# Fitting a two-helix minibinder to glutathione S-transferase

The surface this binder covers is mostly helical, a stretch of leucines, isoleucines and phenylalanines with charged residues around it. It belongs to a glutathione S-transferase from Pseudomonadota, and the 69-residue binder meets it with two helices joined by a loop.

Target sequence: MAYELYYWDGIQGRGEFVRLALEEAGADYIDVTRQPTRGTGAMFAVMESESEPHIPFAPPFLKDGDLIIPHVANILFYLGPKLGLAPEDEGLRHAVNGLQLTITDFVAEVHDTHHPIDTSLYYEDQKPEAKARSAAFIRERIPKFLGYFERVLRQNPKGRNHIVGDALTYAISRSFR

Starting binder: DRRDDRRDDDREEARELRRLFRRNMRTLNRYRREMRSNPGFRLVALSLEPLMDEIEEAFDAYLRAADDQ

A model of the two together, with the target as the first chain:
């Protein structure tokens, strides 16, 4: 009936990817750990179950009845077509999922750059290597992800033609197959 | 002095990185808006907002420290 979203209480974090999709669709859902009578104990009961065959590794995860779906991109792959936020066509659905997985990779790279091993004061403990990684990420990695998104947008003529009022409404670059 | 040259170079690099970062974030937000106009990318467009939040949160401390030197 209602979806159950499990994530850490009191923070947006990676749960926000799922919340935004549910909210956009006006879906009926429960943010489980924010309920006082359930809390994070309900989340750990699933993750630490000795009888559940499909235990999630980490939050967020979604329950739809007995179905347990972990990982942001996997949850969004499940919800997208059901909520009218992604195409139902098999090929297009996987293309959208590919973009979601790329975003997952992007978030992971951001996290790896942001959380160095050192736990001391940020700027006084910065080593040349950590500074170089951050600089390289800004100069090279972010632009690479952006270049990919740019190509995806450019090669989807519906979005381009719709927004810009382009005189070229047909798409020589329309065919992706 | 080499130490003084190095501090000036670090300040200049930090300013360049801040400008590049801001440009990157404006570009990503433009892509978000463009994707929102295509129903097939509606889900992806929604995900770009918390992605941008993650990126800004991660590098905000770095960019502030560079300004302070």
């Amino acid at each position: 009936m209602a979806y159950e979203l499990y994530y850490w209480d009191g923070i947006q974090g990676r749960g926000e990817f799922v919340r935004l999709a549910l909210e956009e669709a006006g879906a009926d859902y429960i943010d489980v750990t924010r309920q006082p009578t359930r809390g994070t104990g309900a989340m750990f009961a699933v993750m630490e179950s000795e009888s559940e065959p499909h235990i999630p590794f980490a939050p967020p995860f979604l329950k739809d009845g007995d179905l347990i779906i972990p990982h942001v991109a996997n949850i969004l792959f499940y919800l997208g077509p059901k909520l009218g936020l992604a195409p139902e066509d098999e090929g297009l659905r996987h293309a959208v999922n590919g973009l979601q997985l790329t975003i997952t990779d992007f978030v992971a790279e951001v996290h790896d750059t942001h959380h160095p091993i050192d736990t001391s004061l940020y700027y006084e403990d910065q080593k040349p290597e950590a500074k170089a990684r951050s600089a390289a990420f800004i100069r090279e990695r972010i632009p690479k992800f952006l270049g990919y998104f740019e190509r995806v947008l450019r090669q989807n003529p519906k979005g381009r033609n719709h927004i810009v009022g382009d005189a070229l409404t047909y798409a020589i670059s329309r065919s992706f197959r | 002095d080499r130490r003084d040259d190095r501090r000036d170079d670090d300040r200049e690099e930090a300013r360049e990185l801040r400008r590049l970062f801001r440009r990157n974030m404006r570009t990503l937000n433009r892509y978000r808006r463009e994707m929102r106009s295509n129903p097939g990318f509606r889900l992806v467009a929604l995900s770009l907002e918390p992605l941008m939040d993650e990126i800004e949160e991660a590098f905000d401390a770095y960019l502030r420290a560079a300004d302070d030197q």

All structures and outcomes here are computed, and none is measured in an assay. Each step edits the working design, the best so far, and is compared with it.

## Helix 1 and the patch around Phe149

Is L28V a better binder than the starting design? No, it is predicted to bind far worse. The binder's Leu28 reaches the target's Leu146 and Phe149, while the shorter valine reaches only Leu146. Binder Asn24 also loses its hydrogen bond to the target's Ile138 backbone, and new polar contacts elsewhere do not compensate. Valine's shorter reach and poorer fit in helices may both contribute. Leucine stays.

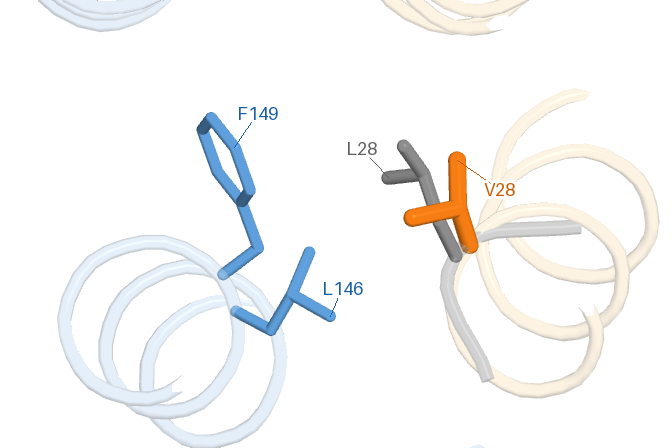
L28V beside the target's Leu146 and Phe149, with the old side chain gray, the new one orange and target residues blue. Dashes in these pictures mark polar contacts in a single prediction; the text goes by what most predictions agree on, which may be fewer bonds.

What would you expect from Y31I? Stronger binding is predicted. Isoleucine keeps tyrosine's contacts with the target's Leu146, Phe149, Glu150 and Leu153, minus the hydrogen bond to Glu150, which now forms a salt bridge with binder Arg30. This largely greasy patch seems to need no hydroxyl. Binder Leu28 and Leu48 both lose touch with Phe149, so that lost contact alone probably does not explain the previous step. Y31I joins the working design.

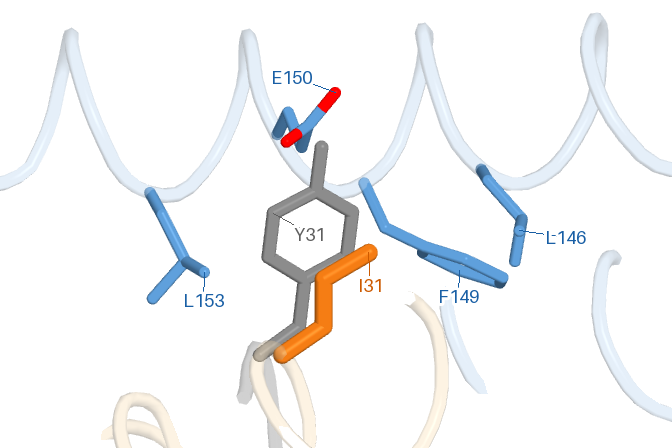
Y31I with the target's Leu146, Phe149, Glu150 and Leu153.

## The loop and helix 2

Does S47A reduce affinity for the target? No, predicted affinity is about the same. Near the start of helix 2, alanine keeps serine's contact with the target's Phe17 but cannot hydrogen bond to its Gln100. That bond apparently adds little, and the working design keeps serine.

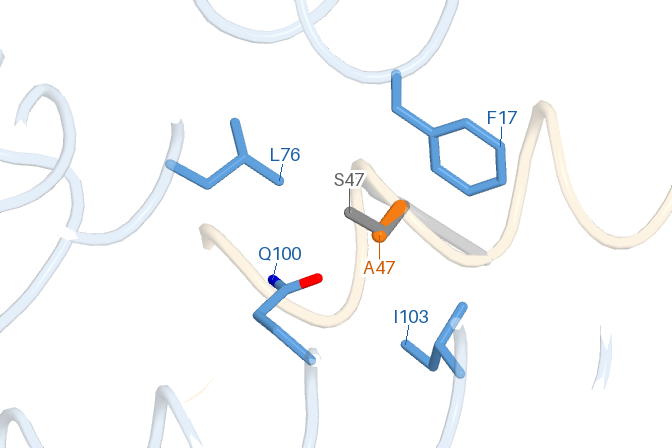
S47A with the target's Phe17, Leu76, Gln100 and Ile103.

Does G40M/I55L/A65L damage binding? It doesn't; modelled binding improves. In the binder's loop, Gly40 only grazes the target, whereas methionine lies against its Leu92, Val96 and Asn156. In helix 2, Leu55 keeps isoleucine's contact with the target's Phe106 and adds Val110, Phe137 and Ile142. Leu65 trades alanine's contact with target Tyr122 for Lys127, Ala130 and Lys131, whose carbon-rich side chains can accommodate a leucine.

Broader nonpolar contact is a plausible cause, though no single edit can take the credit. All three are carried forward.

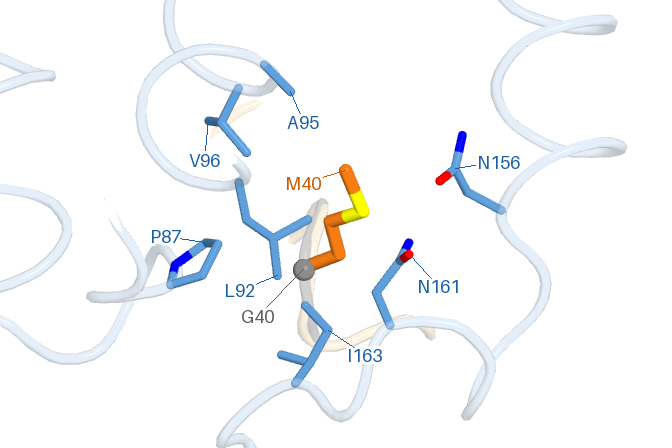
G40M among target residues including Leu92, Val96 and Asn156.

How does N24S/F41Y/V44I affect the bound state? Its predicted stability is about the same. In the binder, Ser24 gives up the hydrogen bond to the target's Ile138 backbone, while Tyr41 keeps phenylalanine's contacts and adds a hydrogen bond to target Asn156. Ile44 extends valine's contact with target Leu99 to Val96, Gln100 and Ile103. The extra contacts bring no net benefit, and none of these edits is kept.

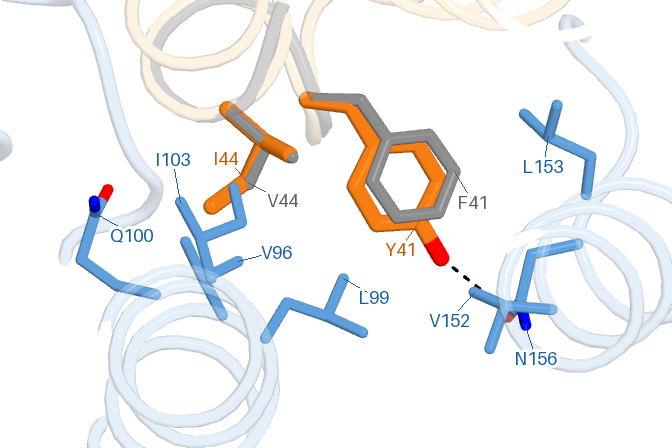
F41Y and V44I with target residues including Val96, Leu99, Ile103 and Asn156.

## The polar contacts of helix 2

Is binding lower or higher after D68E? Neither, according to the prediction. At the binder's tip, aspartate and the longer glutamate both form a salt bridge with the target's Lys127. A flexible lysine can presumably meet either, so Asp68 remains.

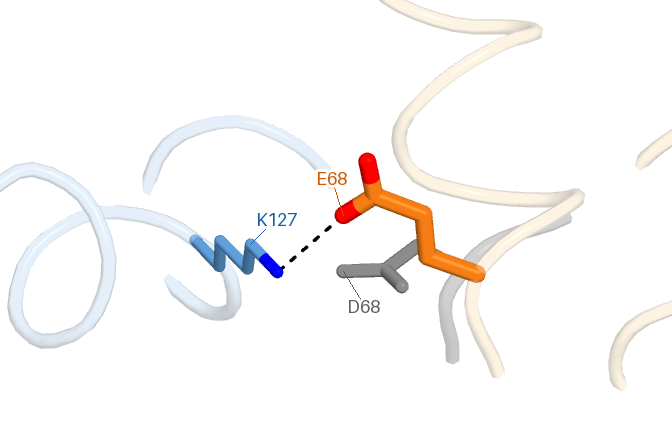
D68E beside the target's Lys127.

Would you agree that S37W/E54Y/D68E makes a better binder? The prediction puts it about level. Binder Trp37, like serine, only brushes the target's Lys158, and Glu68 again pairs with its Lys127. Binder Tyr54 abandons glutamate's hydrogen bond to target His111, touching Gly13, Phe17 and Val107 and bonding to the Arg14 backbone instead. With some helix 1 packing also lost, this looks like an even trade, and the working design is unchanged.

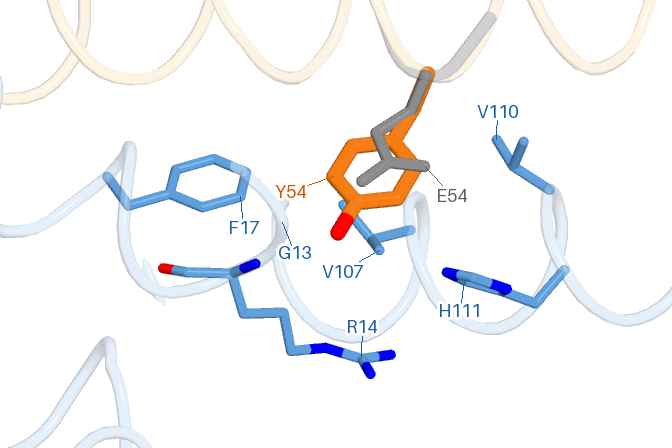
E54Y with target residues including Gly13, Arg14, Phe17, Val107 and His111.

What should we expect from R42L? Roughly unchanged binding is predicted. Leucine preserves the contact that binder Arg42 makes with the target's Leu85 but loses the salt bridge to its Glu24. That charge pair seems dispensable, perhaps because binder Arg36 also pairs with Glu24 in the working design. Arginine stays.

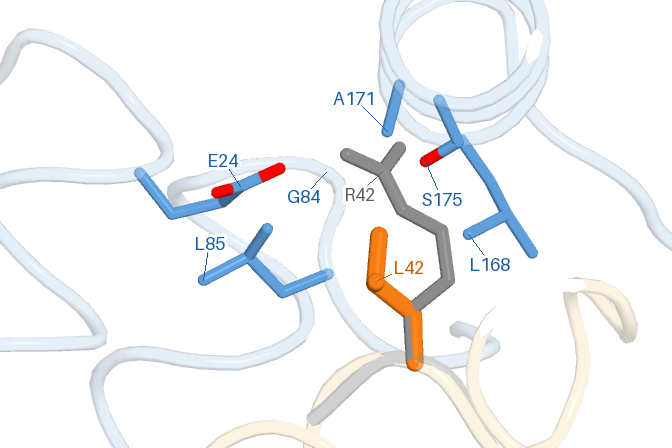
R42L near the target's Glu24, Gly84 and Leu85.

Does Y62N lower affinity? No, the computed affinity holds about steady. The binder's Tyr62 rests against the target's Lys131 and Ser134, whereas asparagine hydrogen bonds to the backbone of its Thr113. Some packing disappears elsewhere, and binder Arg7 gains a salt bridge to target Asp125. These changes may offset one another, and the edit is not adopted.

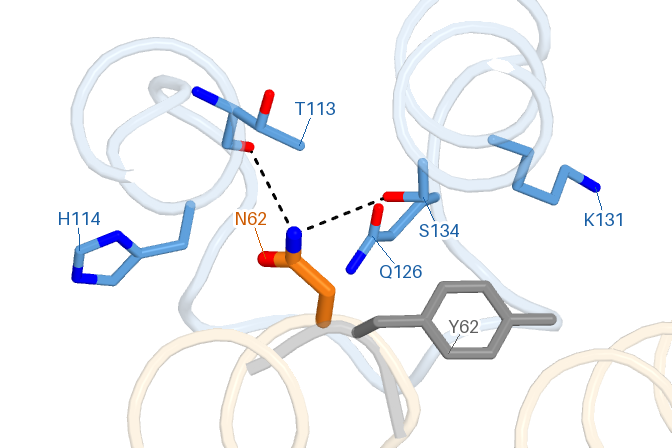
Y62N with target residues including Thr113, Lys131 and Ser134.

## Packing along both helices

Does N24S on its own harm binding? It doesn't; predicted binding is stable. The binder's Asn24 bonds to the target's Ile138 backbone and touches Ile142, while serine only skims Ile142 and Leu146. As in the earlier combination, the hydrogen bond appears optional. Asparagine is retained.

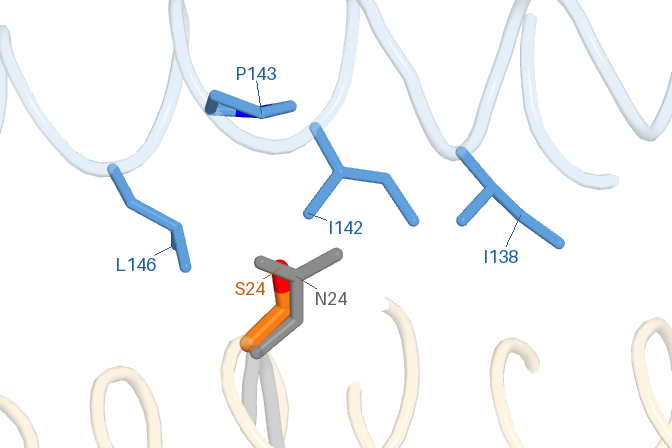
N24S with the target's Ile138, Ile142, Pro143 and Leu146.

What does I31F/L65M/D68E do to the bound state? In the model, its stability is essentially unaltered. All three new side chains keep their predecessors' target partners. Binder Leu28 regains the target's Phe149, while binder Arg30 loses its salt bridge to Glu150. Position 31 thus seems to accept a ring, which hints that tyrosine's drawback is its hydroxyl, although the accompanying edits leave that uncertain. None is carried forward.

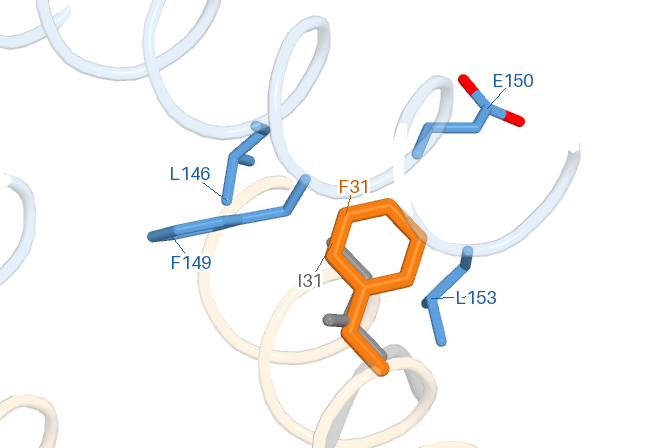
I31F with the target's Leu146, Phe149, Glu150 and Leu153.

Is binding weaker or stronger after L43V? It is predicted to be much the same. Valine loses the contact that binder Leu43 makes with the target's Ala86, but still touches Leu76 and Leu85. The backbone-to-backbone hydrogen bond with Leu85 survives too, which may be why a shorter side chain is tolerated here. Leu43 stays.

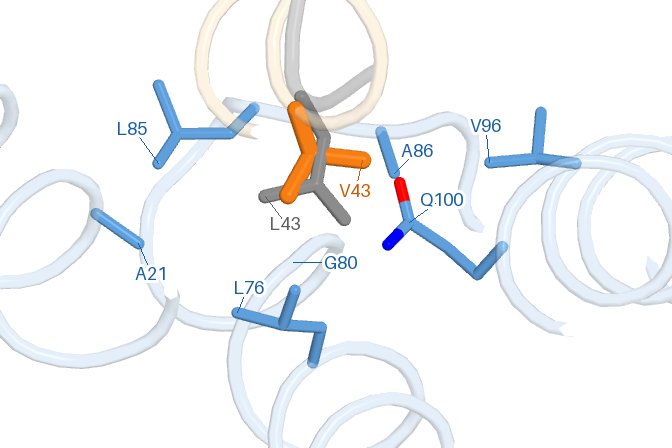
L43V with target residues including Leu76, Leu85 and Ala86.

Is E34K/F41K/L51Y an improvement? No, predicted binding is far worse, and the binder shifts on the target. Its Lys34 nearly loses glutamate's contact with target Leu153. Lys41 drops the contact with target Asn156 and brings a charge to Leu99, Val152 and Leu153, where phenylalanine suits the greasy surroundings. Binder Tyr51 touches target Val107 in place of leucine's partner, Phe106.

Binder Arg36 also loses its salt bridge to the target's Glu24. A charge among hydrophobic residues or a crowding ring could explain the drop, but the edits are not tested separately. All are discarded.

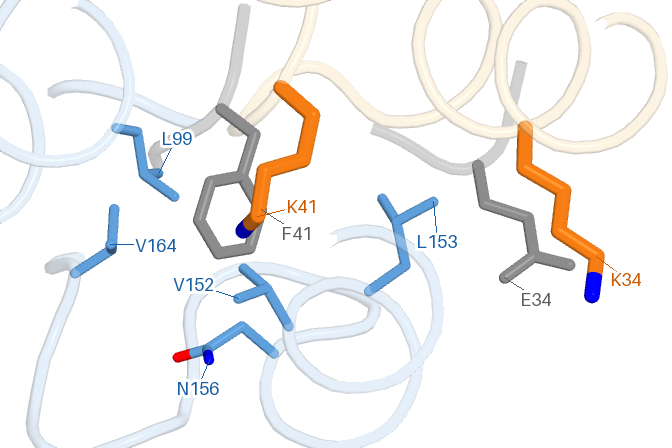
F41K and E34K with target residues including Leu99, Val152, Leu153 and Asn156.

What would you expect from L65M alone? Little change in predicted binding. Near the end of helix 2, methionine covers the target's Lys127, Ala130 and Lys131 just as leucine does. Either nonpolar side chain seems to serve, and leucine remains.

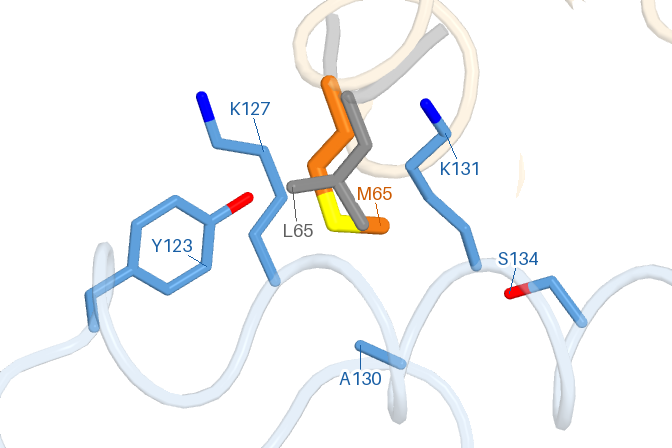
L65M with target residues including Lys127, Ala130 and Lys131.

Does L46V cost any affinity? Predicted affinity stays about where it is. Early in helix 2, valine keeps leucine's contact with the target's Glu24 and adds Leu20, while binder Met40 slips off target Val96. These small adjustments bring no net gain, so the edit is left out.

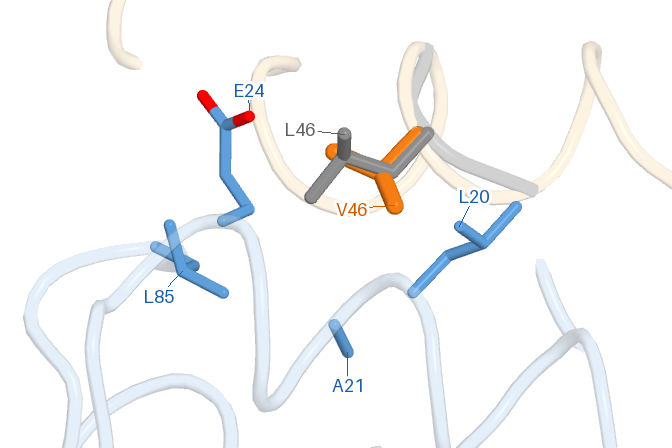
L46V with the target's Leu20, Ala21, Glu24 and Leu85.

## The interface as a whole

The best design carries Y31I/G40M/I55L/A65L. It is predicted to bind better than the start, and its modelled interface is a confident one.

Final binder: DRRDDRRDDDREEARELRRLFRRNMRTLNRIRREMRSNPMFRLVALSLEPLMDELEEAFDAYLRLADDQ

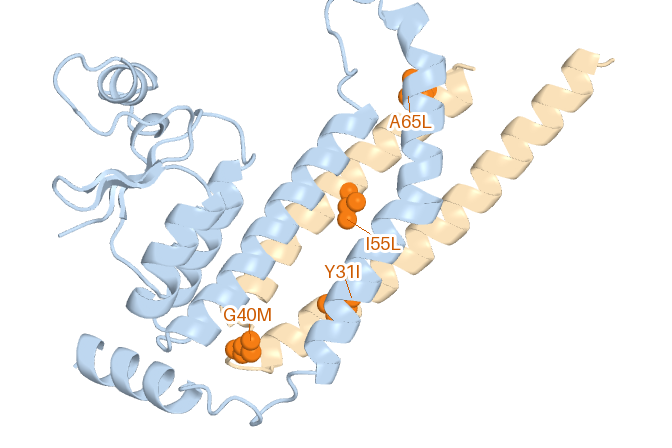
The final complex, with the target pale blue, the binder pale orange and side chains that differ from the start as orange spheres.

The predictions favor nonpolar side chains along both helices and the loop. On helix 1, that means leucine at 28 and isoleucine at 31 over the target's Leu146 to Leu153 patch, with phenylalanine apparently tolerated at 31. In the loop, they favor Met40 near the target's Leu92 and Val96, and an aromatic residue at 41 against its Leu99 and Val152. On helix 2, they favor leucines at 51 and 55 by the target's Phe106, and leucine or methionine at 65 along its Lys127 and Lys131. The support for positions 40, 55 and 65 comes from changing them together.

The side-chain hydrogen bonds and salt bridge at binder positions 24, 42 and 47 can each be removed with little predicted cost, and valine is tolerated at 43 and 46. The changes to avoid, on these predictions, are valine at 28 and the combination of lysines at 34 and 41 with tyrosine at 51.